Mutating a minibinder against a Dabb family protein

The target was a Dabb family protein from Alphaproteobacteria.

Target sequence: MRASLLAGTLALASCAMSVQAEPDTEPHLTHNVFFELKDKDETAVQSLVDACYEYLAPHEGIVYFSAGPRHTDYKREVNDLNFDVALTIVFEDTAAQDAYQVTEPHLQFIEEFNENWASVRVFDSLAPSGSD

Starting binder sequence: SSAEAREARRLFDAAEARFDRLMREKRELGVGGEPAFQEEYLRVVKELVRIWLRLKRLKGEGDEDAARLLERVEEVAKQTI

The two are predicted to dock like this:
């Protein structure tokens, strides 16, 4: 709320936080995971998406969370089509991501759903946080 | 240590060796995207999670050997999904 009360309006505070990175905070870690399923039917895809929200979204230190099925209409030459569900988590820092890796809900998610995974690709990157 | 903690250690030593072998193969042969590699990788991950859950229970019951082993298992687990 303090950022929203600064020189800008509420809308400006939102924009400032989304587009202006301040190097005085630890960088956010973006954890991207792409799941290819063995059984790709709509129920299996939706079950995994729902599990991402149930088991993974409640973790501490998450700045942004998104999980969803591949958008099948997009088949441009540059599109990689070898996944069925994408998960994106932005953690406030690497320590938050490290803590997430060893939580019981994360382990339960893997134990319960891994039998239908044909492949899993993980991409981790750092970005300026933009928070003040 | 308890018999369960000793069994968990045996299972972890085997799983860690398999994980290390897979990581060497991925690095040296570039096979990380192949179905056979992914299947074995995910099997090892499943095994590590099962060991991890068992060790968390044993640590909660006061088993000190399980608590020490859990630290090793968690360091490997940070390298997974």
């Amino acid at each position: 709320m303090r950022a929203s009360l600064l020189a800008g309006t509420l809308a400006l505070a939102s924009c400032a936080m989304s587009v202006q990175a301040e190097p005085d905070t630890e960088p956010h870690l973006t954890h991207n995971v792409f799941f290819e399923l063995k059984d790709k039917d709509e129920t299996a895809v939706q079950s995994l998406v729902d599990a991402c929200y149930e088991y993974l979204a409640p973790h501490e230190g998450i700045v942004y969370f998104s999980a969803g099925p591949r958008h099948t209409d997009y088949k441009r030459e540059v599109n990689d089509l070898n996944f069925d569900v994408a998960l994106t988590i932005v953690f406030e820092d690497t320590a938050a991501q490290d803590a997430y890796q060893v939580t019981e809900p994360h382990l339960q998610f893997i134990e319960e759903f891994n039998e239908n995974w044909a492949s899993v690709r993980v991409f981790d990157s750092l970005a300026p946080s933009g928070s003040d | 240590s308890s018999a369960e903690a000793r069994e968990a250690r045996r299972l972890f030593d085997a799983a860690e060796a398999r994980f290390d072998r897979l990581m060497r193969e991925k690095r040296e042969l570039g096979v990380g995207g192949e179905p056979a590699f992914q299947e074995e990788y995910l099997r090892v991950v499943k095994e590590l999670v099962r060991i991890w859950l068992r060790l968390k229970r044993l640590k909660g019951e006061g088993d000190e050997d399980a608590a020490r082993l859990l630290e090793r298992v968690e360091e490997v687990a940070k390298q997974t999904i």

All structures and binding effects described here were predicted by computation, and none was measured.

The first variant, R72E, was predicted to leave binding about the same. Binder position 72, in helix 3, made no steady contact with the target as either arginine or glutamate, which may be why reversing its charge mattered so little. Elsewhere, binder K56 came to rest against target E104, but the starting design was kept.

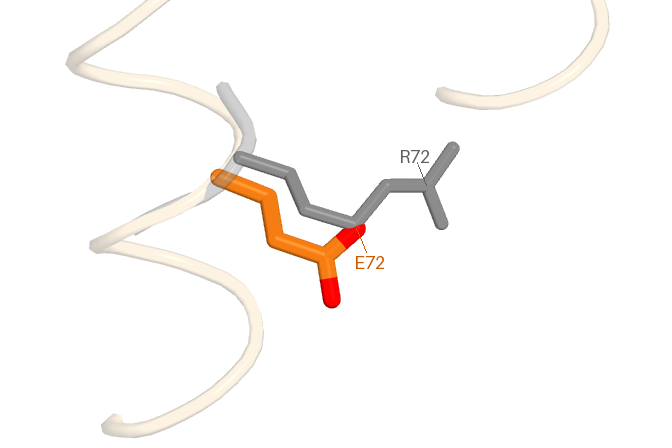
R72E is shown with the old side chain in gray and the new one in orange, with no target residue (blue in the close-ups) near enough to be drawn. Throughout, dashed lines are the polar contacts of just the one model drawn; the discussion ignores those that don't recur across predictions.

L42M/W52V/L53G, all in helix 2, was predicted to weaken binding and was discarded. In the starting binder, L42 lay against target W117, S119 and V120, W52 against target Q101, V102 and L107, and L53 against target L107. The variant could not be placed reliably, so its contacts are unknown. Valine and glycine offer less nonpolar surface, and glycine tends to destabilize helices, but the loss could not be traced to any one mutation.

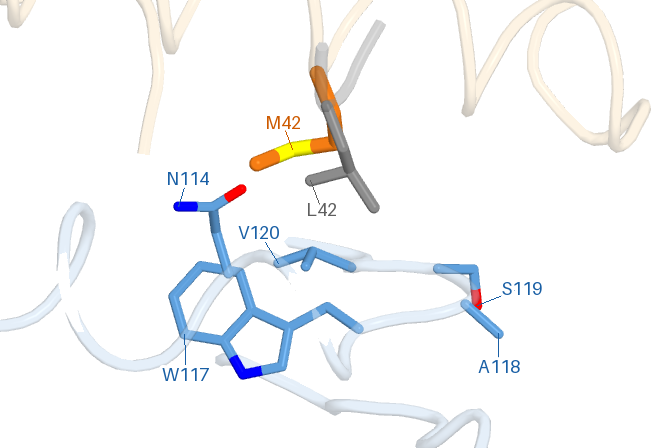
L42M is shown with target N114, W117, A118, S119 and V120.

Weaker binding was also predicted for Q38I/K56Q/E74L. In helix 2, binder Q38 had touched target S119 and hydrogen-bonded to the backbone of V120, while binder K56 only grazed the target. In helix 3, E74 had leaned on target V102. An isoleucine side chain cannot form hydrogen bonds, which is one possible cause, although the modelled complex was too uncertain to show what changed. The starting design stayed.

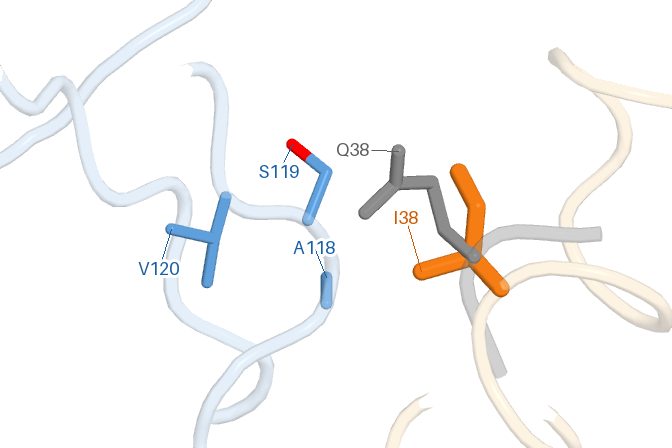
Q38I is shown with target A118, S119 and V120.

E74D/K78Q, in helix 3, made no appreciable difference to predicted binding and was not kept. The shorter D74 scarcely reached target V102. Binder Q78 stayed against V102 and hydrogen-bonded to the backbone of target D98, whereas K78 had bonded through its own backbone to target Q101. Binder L53 gained contact with target Q108, while binder Q38 and I81 lost their hydrogen bonds to target V120 and H106, so gains and losses may have balanced.

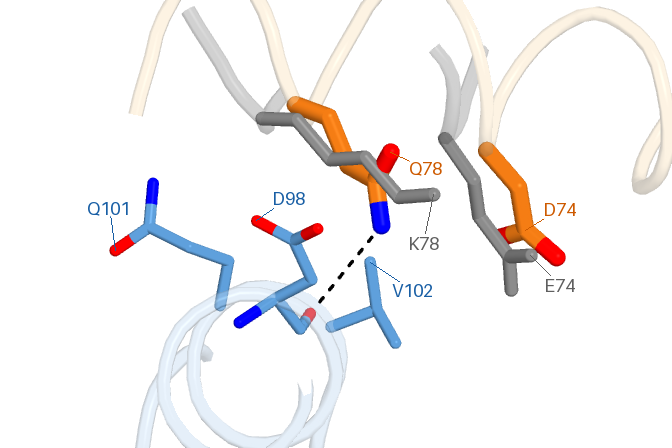
K78Q and E74D are shown with target D98, Q101 and V102.

With A17V, predicted binding was again essentially unchanged. This position lies in helix 1, and neither alanine nor the larger valine made steady contact with the target. The added nonpolar bulk apparently had nothing to engage there, and the mutation was dropped.

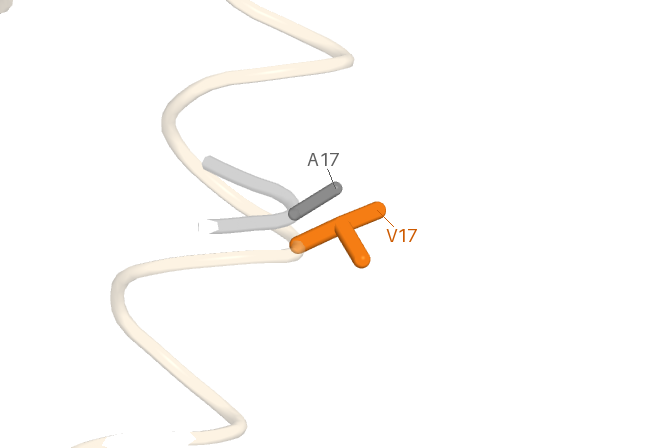
A17V is shown with no target residue close enough to be drawn.

E74K was predicted neither to strengthen nor to weaken binding, and was left behind. Lysine lay against target V102 as glutamate had, suggesting that this contact did not depend on the sign of the charge. Binder K56 gained a salt bridge to target E104, while binder L42 lost contact with target V120 and binder K78 lost its backbone hydrogen bond to target Q101.

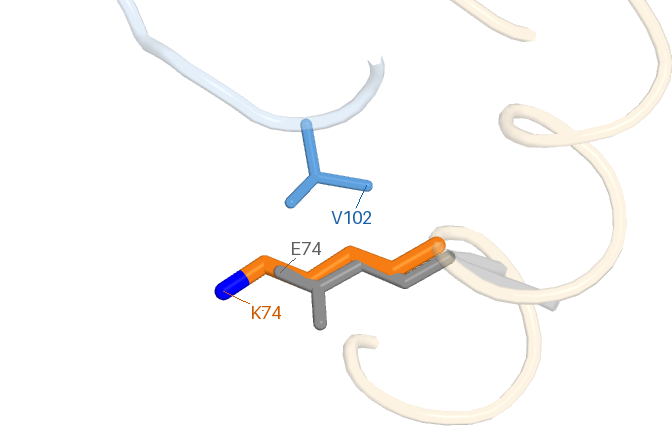
E74K is shown beside target V102.

L42F/K46R left predicted binding near that of the starting design, which was retained. Binder F42 covered target W117, S119 and V120 just as leucine had. A turn along helix 2, R46 still touched target N114 and E115, but a hydrogen bond to N114 replaced the lysine's salt bridge to E115. Binder R50 reached target E111, while hydrogen bonds from binder Q38, K78 and I81 disappeared. The larger side chains seemed to be accommodated without net benefit.

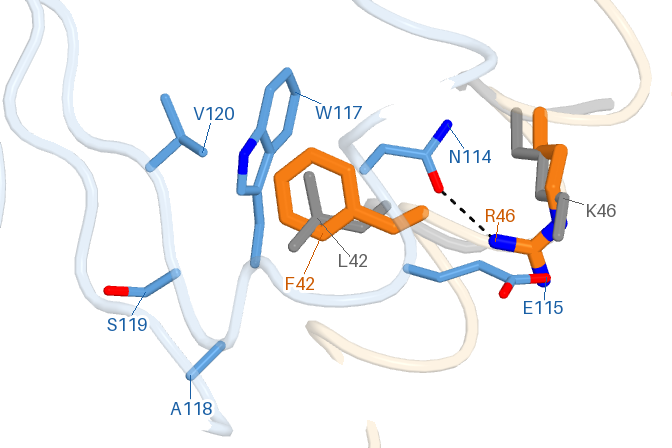
L42F and K46R are shown with target N114, E115, W117, S119 and V120.

Y41W/E74D was predicted to strengthen binding greatly and became the best design so far. In helix 2, Y41 had made no steady target contact, whereas W41 reached target V120. Binder D74 kept the contact with target V102, and binder W52 gained one with target E104. The larger tryptophan ring plausibly buried more of the nonpolar valine. E74D had brought no gain alongside K78Q, which fits that reading, but Y41W was not tested alone.

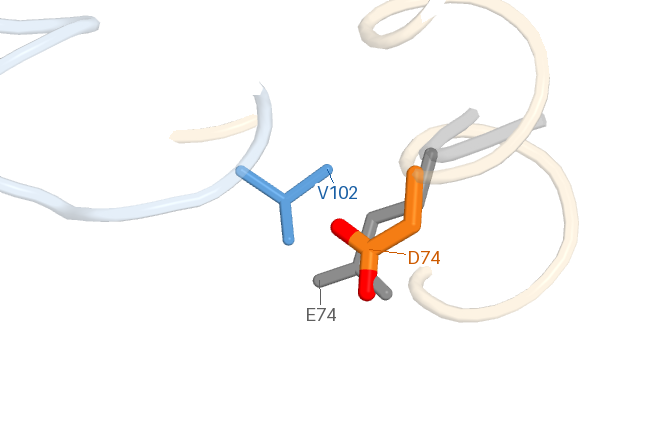
E74D is shown beside target V102.

Made on this new design, V49L/D74P/I81T was predicted to weaken binding sharply and was rejected. In helix 2, V49 had nestled among target L107, I110 and E111, while L49 met V102 and L107. Proline, which tends to disrupt helices, lost position 74's contact with target V102. At the binder's tail, T81 made hydrogen bonds to target H31, Y100 and H106 but gave up isoleucine's nonpolar contacts with W117 and V120. Any of these changes could have contributed.

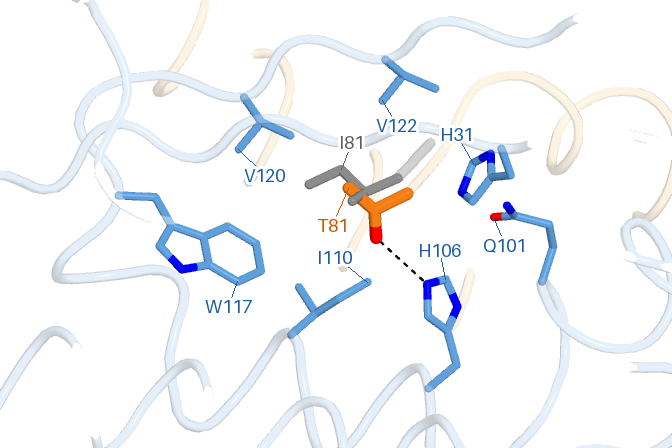
I81T is shown with target residues including H31, Q101, H106, W117 and V120.

W41Y/I81Y also weakened predicted binding by a large margin, and neither mutation was kept. With tyrosine restored at 41, both that residue and binder L42 lost contact with target V120. At the tail, Y81 still lay against target W117 and V120 and added I110, but lost the backbone hydrogen bond to target Q101. Poorer coverage of V120 is a reasonable explanation, though the bulkier tail may also have played a part.

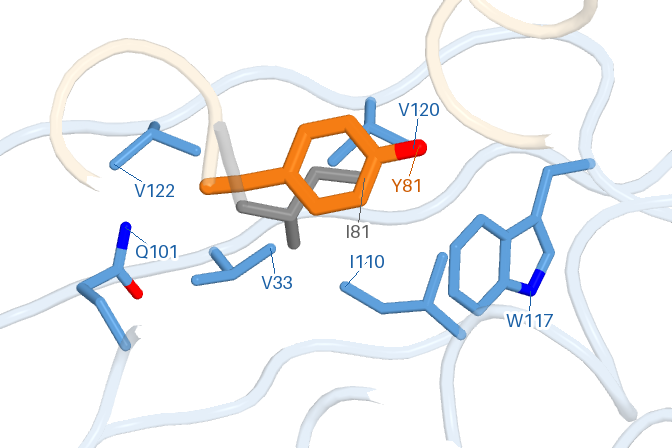
I81Y is shown with target V33, Q101, I110, W117, V120 and V122.

V49I alone was predicted to weaken binding greatly, so valine stayed. Isoleucine retained target L107 and E111 but lost I110. The tail's contacts shifted too, as binder I81 traded its backbone hydrogen bond to target Q101 for one to H31 and touched target V33. Isoleucine is only one carbon larger than valine, so the result suggests a tight fit against the target helix, where extra bulk disturbs the rest of the interface.

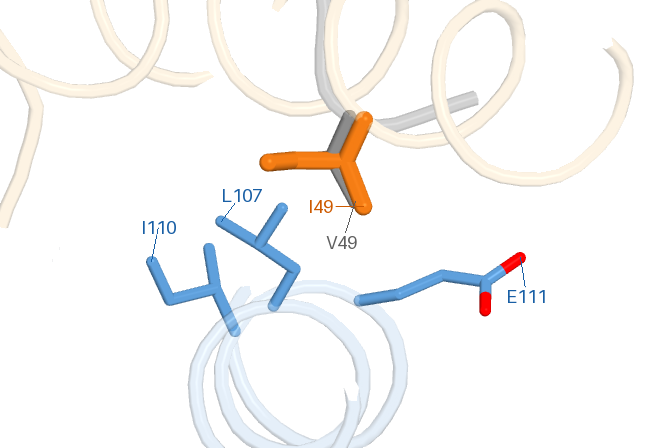
V49I is shown with target L107, I110 and E111.

A77L was predicted to strengthen binding and was carried forward with Y41W/E74D. The alanine in helix 3 had only brushed target Q101 and V102, whereas leucine extended to target L107. Binder L42 also picked up contact with target S119. The longer nonpolar side chain probably filled space beside the target's leucine that alanine had left open.

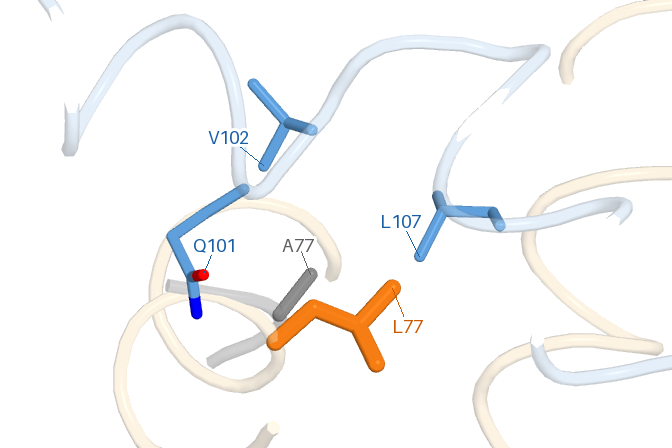
A77L is shown with target Q101, V102 and L107.

E34D/F37W/K46Q strengthened predicted binding further, and all three mutations joined the best design so far. Neither loop position 34 nor helix 2 position 37 made steady target contact before or after. Binder Q46 gave up the salt bridge to target E115, stayed against N114 and hydrogen-bonded to the backbone of E111. Binder R50 now paired with target E115, and the backbone of binder L42 bonded to target N114. This reorganized polar network may explain the gain, but the mutations' separate effects are unknown.

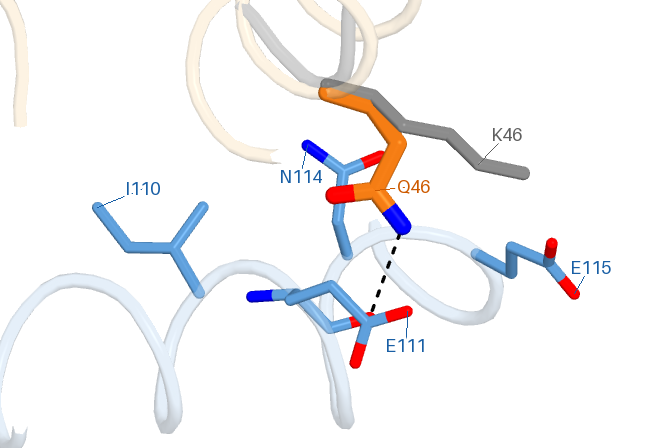
K46Q is shown with target I110, E111, N114 and E115.

For D74F, the prediction was much weaker binding, and aspartate was retained. Phenylalanine still touched target V102, so the local contact does not explain the loss. Farther away, binder L42 lost its hydrogen bond to target N114, and binder Q46 left target E111 to bond with N114 and E115. A bulky aromatic ring at 74 may have altered how the helices sat on the target.

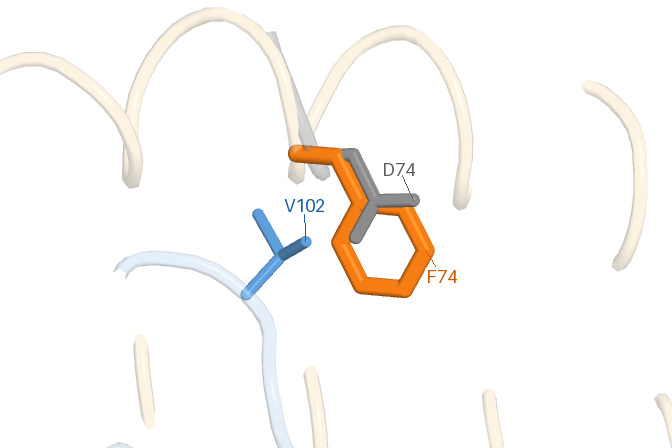
D74F is shown beside target V102.

K78S was predicted to weaken binding and was set aside. Serine preserved the backbone hydrogen bond to target Q101 but no longer reached V102, and binder I81 lost its own bond to Q101. The long hydrocarbon stem of lysine can cover a nonpolar neighbour, and serine was probably too short to do so.

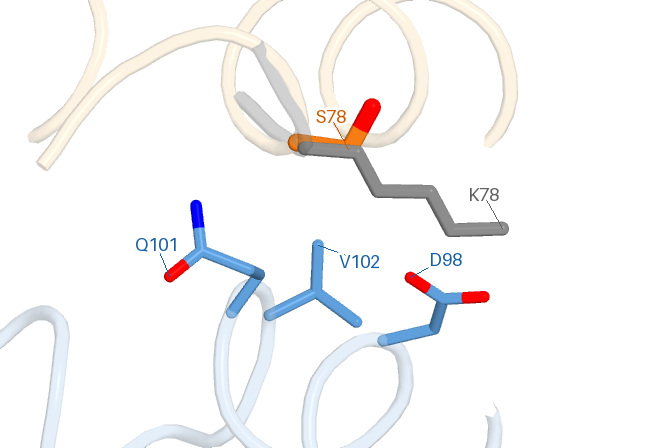
K78S is shown with target D98, Q101 and V102.

Predicted binding weakened steeply with V49I/L53S, which was not adopted. This time I49 kept valine's contacts with target L107, I110 and E111, while S53 hydrogen-bonded to target E111 where leucine had rested against it. Binder L42 lost its hold on target N114 and V120, and binder Q46 lost its bond to the target E111 backbone. Since V49I had been very costly alone, the serine's effect remained unclear.

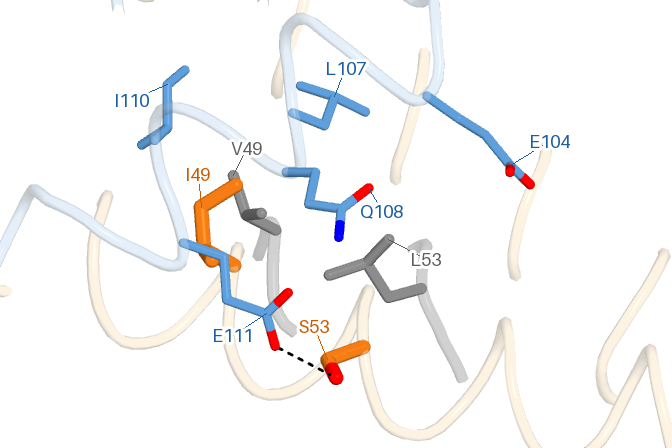
V49I and L53S are shown with target E104, L107, Q108, I110 and E111.

W41Y/L53N/L77M was likewise predicted to weaken binding greatly and was dropped. Tyrosine at 41 again fell short of target V120. Binder N53 hydrogen-bonded to target E111, and binder M77 stayed against target L107 while adding a backbone bond to Q101. The hydrogen bonds from binder L42 and Q46 were lost. The new polar contacts apparently did not make up for what was given up, though no single mutation could be blamed.

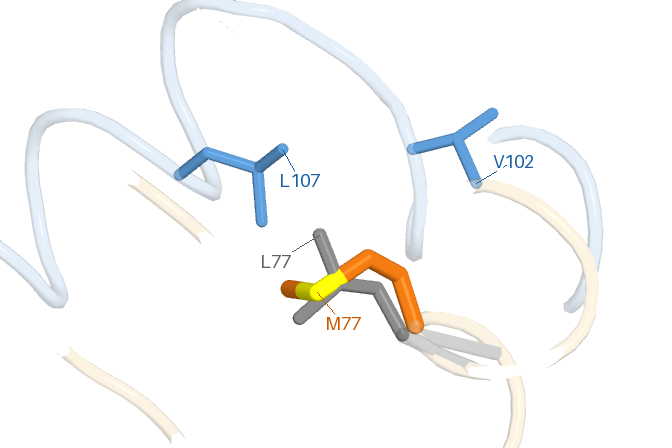
L77M is shown with target V102 and L107.

L42F/L77M gave far weaker predicted binding than the best design so far. Binder F42 still covered target W117, S119 and V120 but lost the backbone bond to N114, and binder M77 only skimmed target L107. Binder Q38 lost its bond to target V120 and binder V49 slipped off target I110, despite a new salt bridge from binder E39 to target K38. L42F had been tolerated beside K46R, so the cost may lie with methionine or with the changed surroundings.

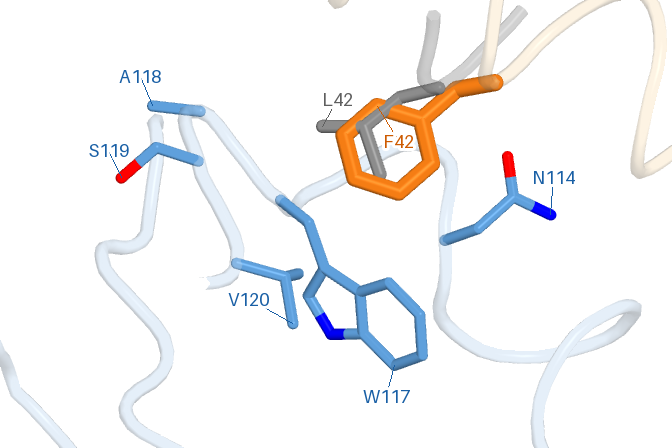
L42F is shown with target N114, W117, A118, S119 and V120.

Q46L/D74E/T80L was predicted to weaken binding and was not kept. Binder L46 lay against target E111, N114 and E115 but could not make glutamine's hydrogen bond. Binder E74 still met target V102, while L80, in the tail, lost the backbone bond to target Q101. Binder Q38 also lost its bond to target V120, and binder L42 drew away from target S119 and V120. The missing hydrogen bonds are a plausible cause, though the mutations were not separated.

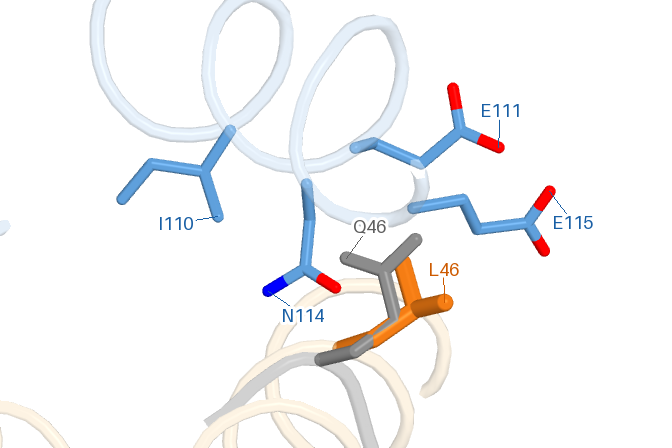
Q46L is shown with target I110, E111, N114 and E115.

The best design overall carried E34D/F37W/Y41W/K46Q/E74D/A77L. It was predicted to bind far more strongly than the starting design, and its interface was modelled with confidence.

Final binder sequence: SSAEAREARRLFDAAEARFDRLMREKRELGVGGDPAWQEEWLRVVQELVRIWLRLKRLKGEGDEDAARLLERVDEVLKQTI

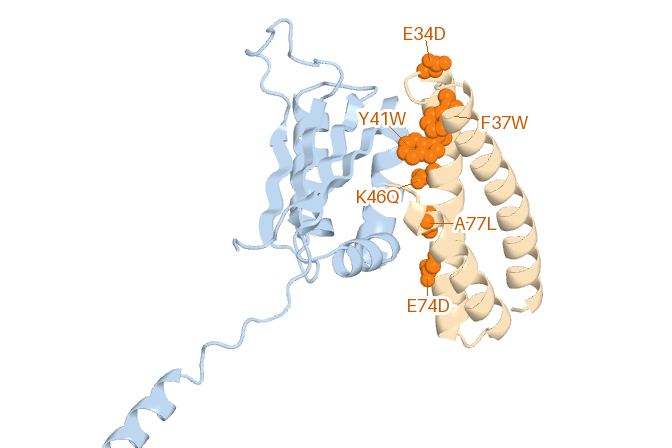
The whole final complex is shown with the target in pale blue, the binder in pale orange and the side chains that differ from the start as orange spheres.

Against this target, the predictions favored closely fitted nonpolar side chains over two patches. Binder W41, L42 and I81 covered the region around target W117 and V120, while binder V49, W52 and L77 surrounded target L107. Size mattered in both directions: leucine did better than alanine at 77, but valine did much better than isoleucine at 49. Tryptophan was preferred to tyrosine at 41 in every comparison, though always alongside other mutations.

Around these patches, the favored design used glutamines at 38 and 46 to hydrogen-bond to the target backbone, and R50 to pair with target E111 and E115, with binder L53 also resting on E111. Binder D74 and the long side chain of K78 met target V102, and the backbone of binder K78, T80 and I81 held target Q101, with I81 also bonding to target H106. The predictions argued most directly against extra bulk at 49, phenylalanine at 74 and serine at 78. With less certainty, because the mutations came in groups, they also disfavored shrinking W52, putting glycine or a polar residue at 53, proline at 74 or methionine at 77, and replacing T80 or I81.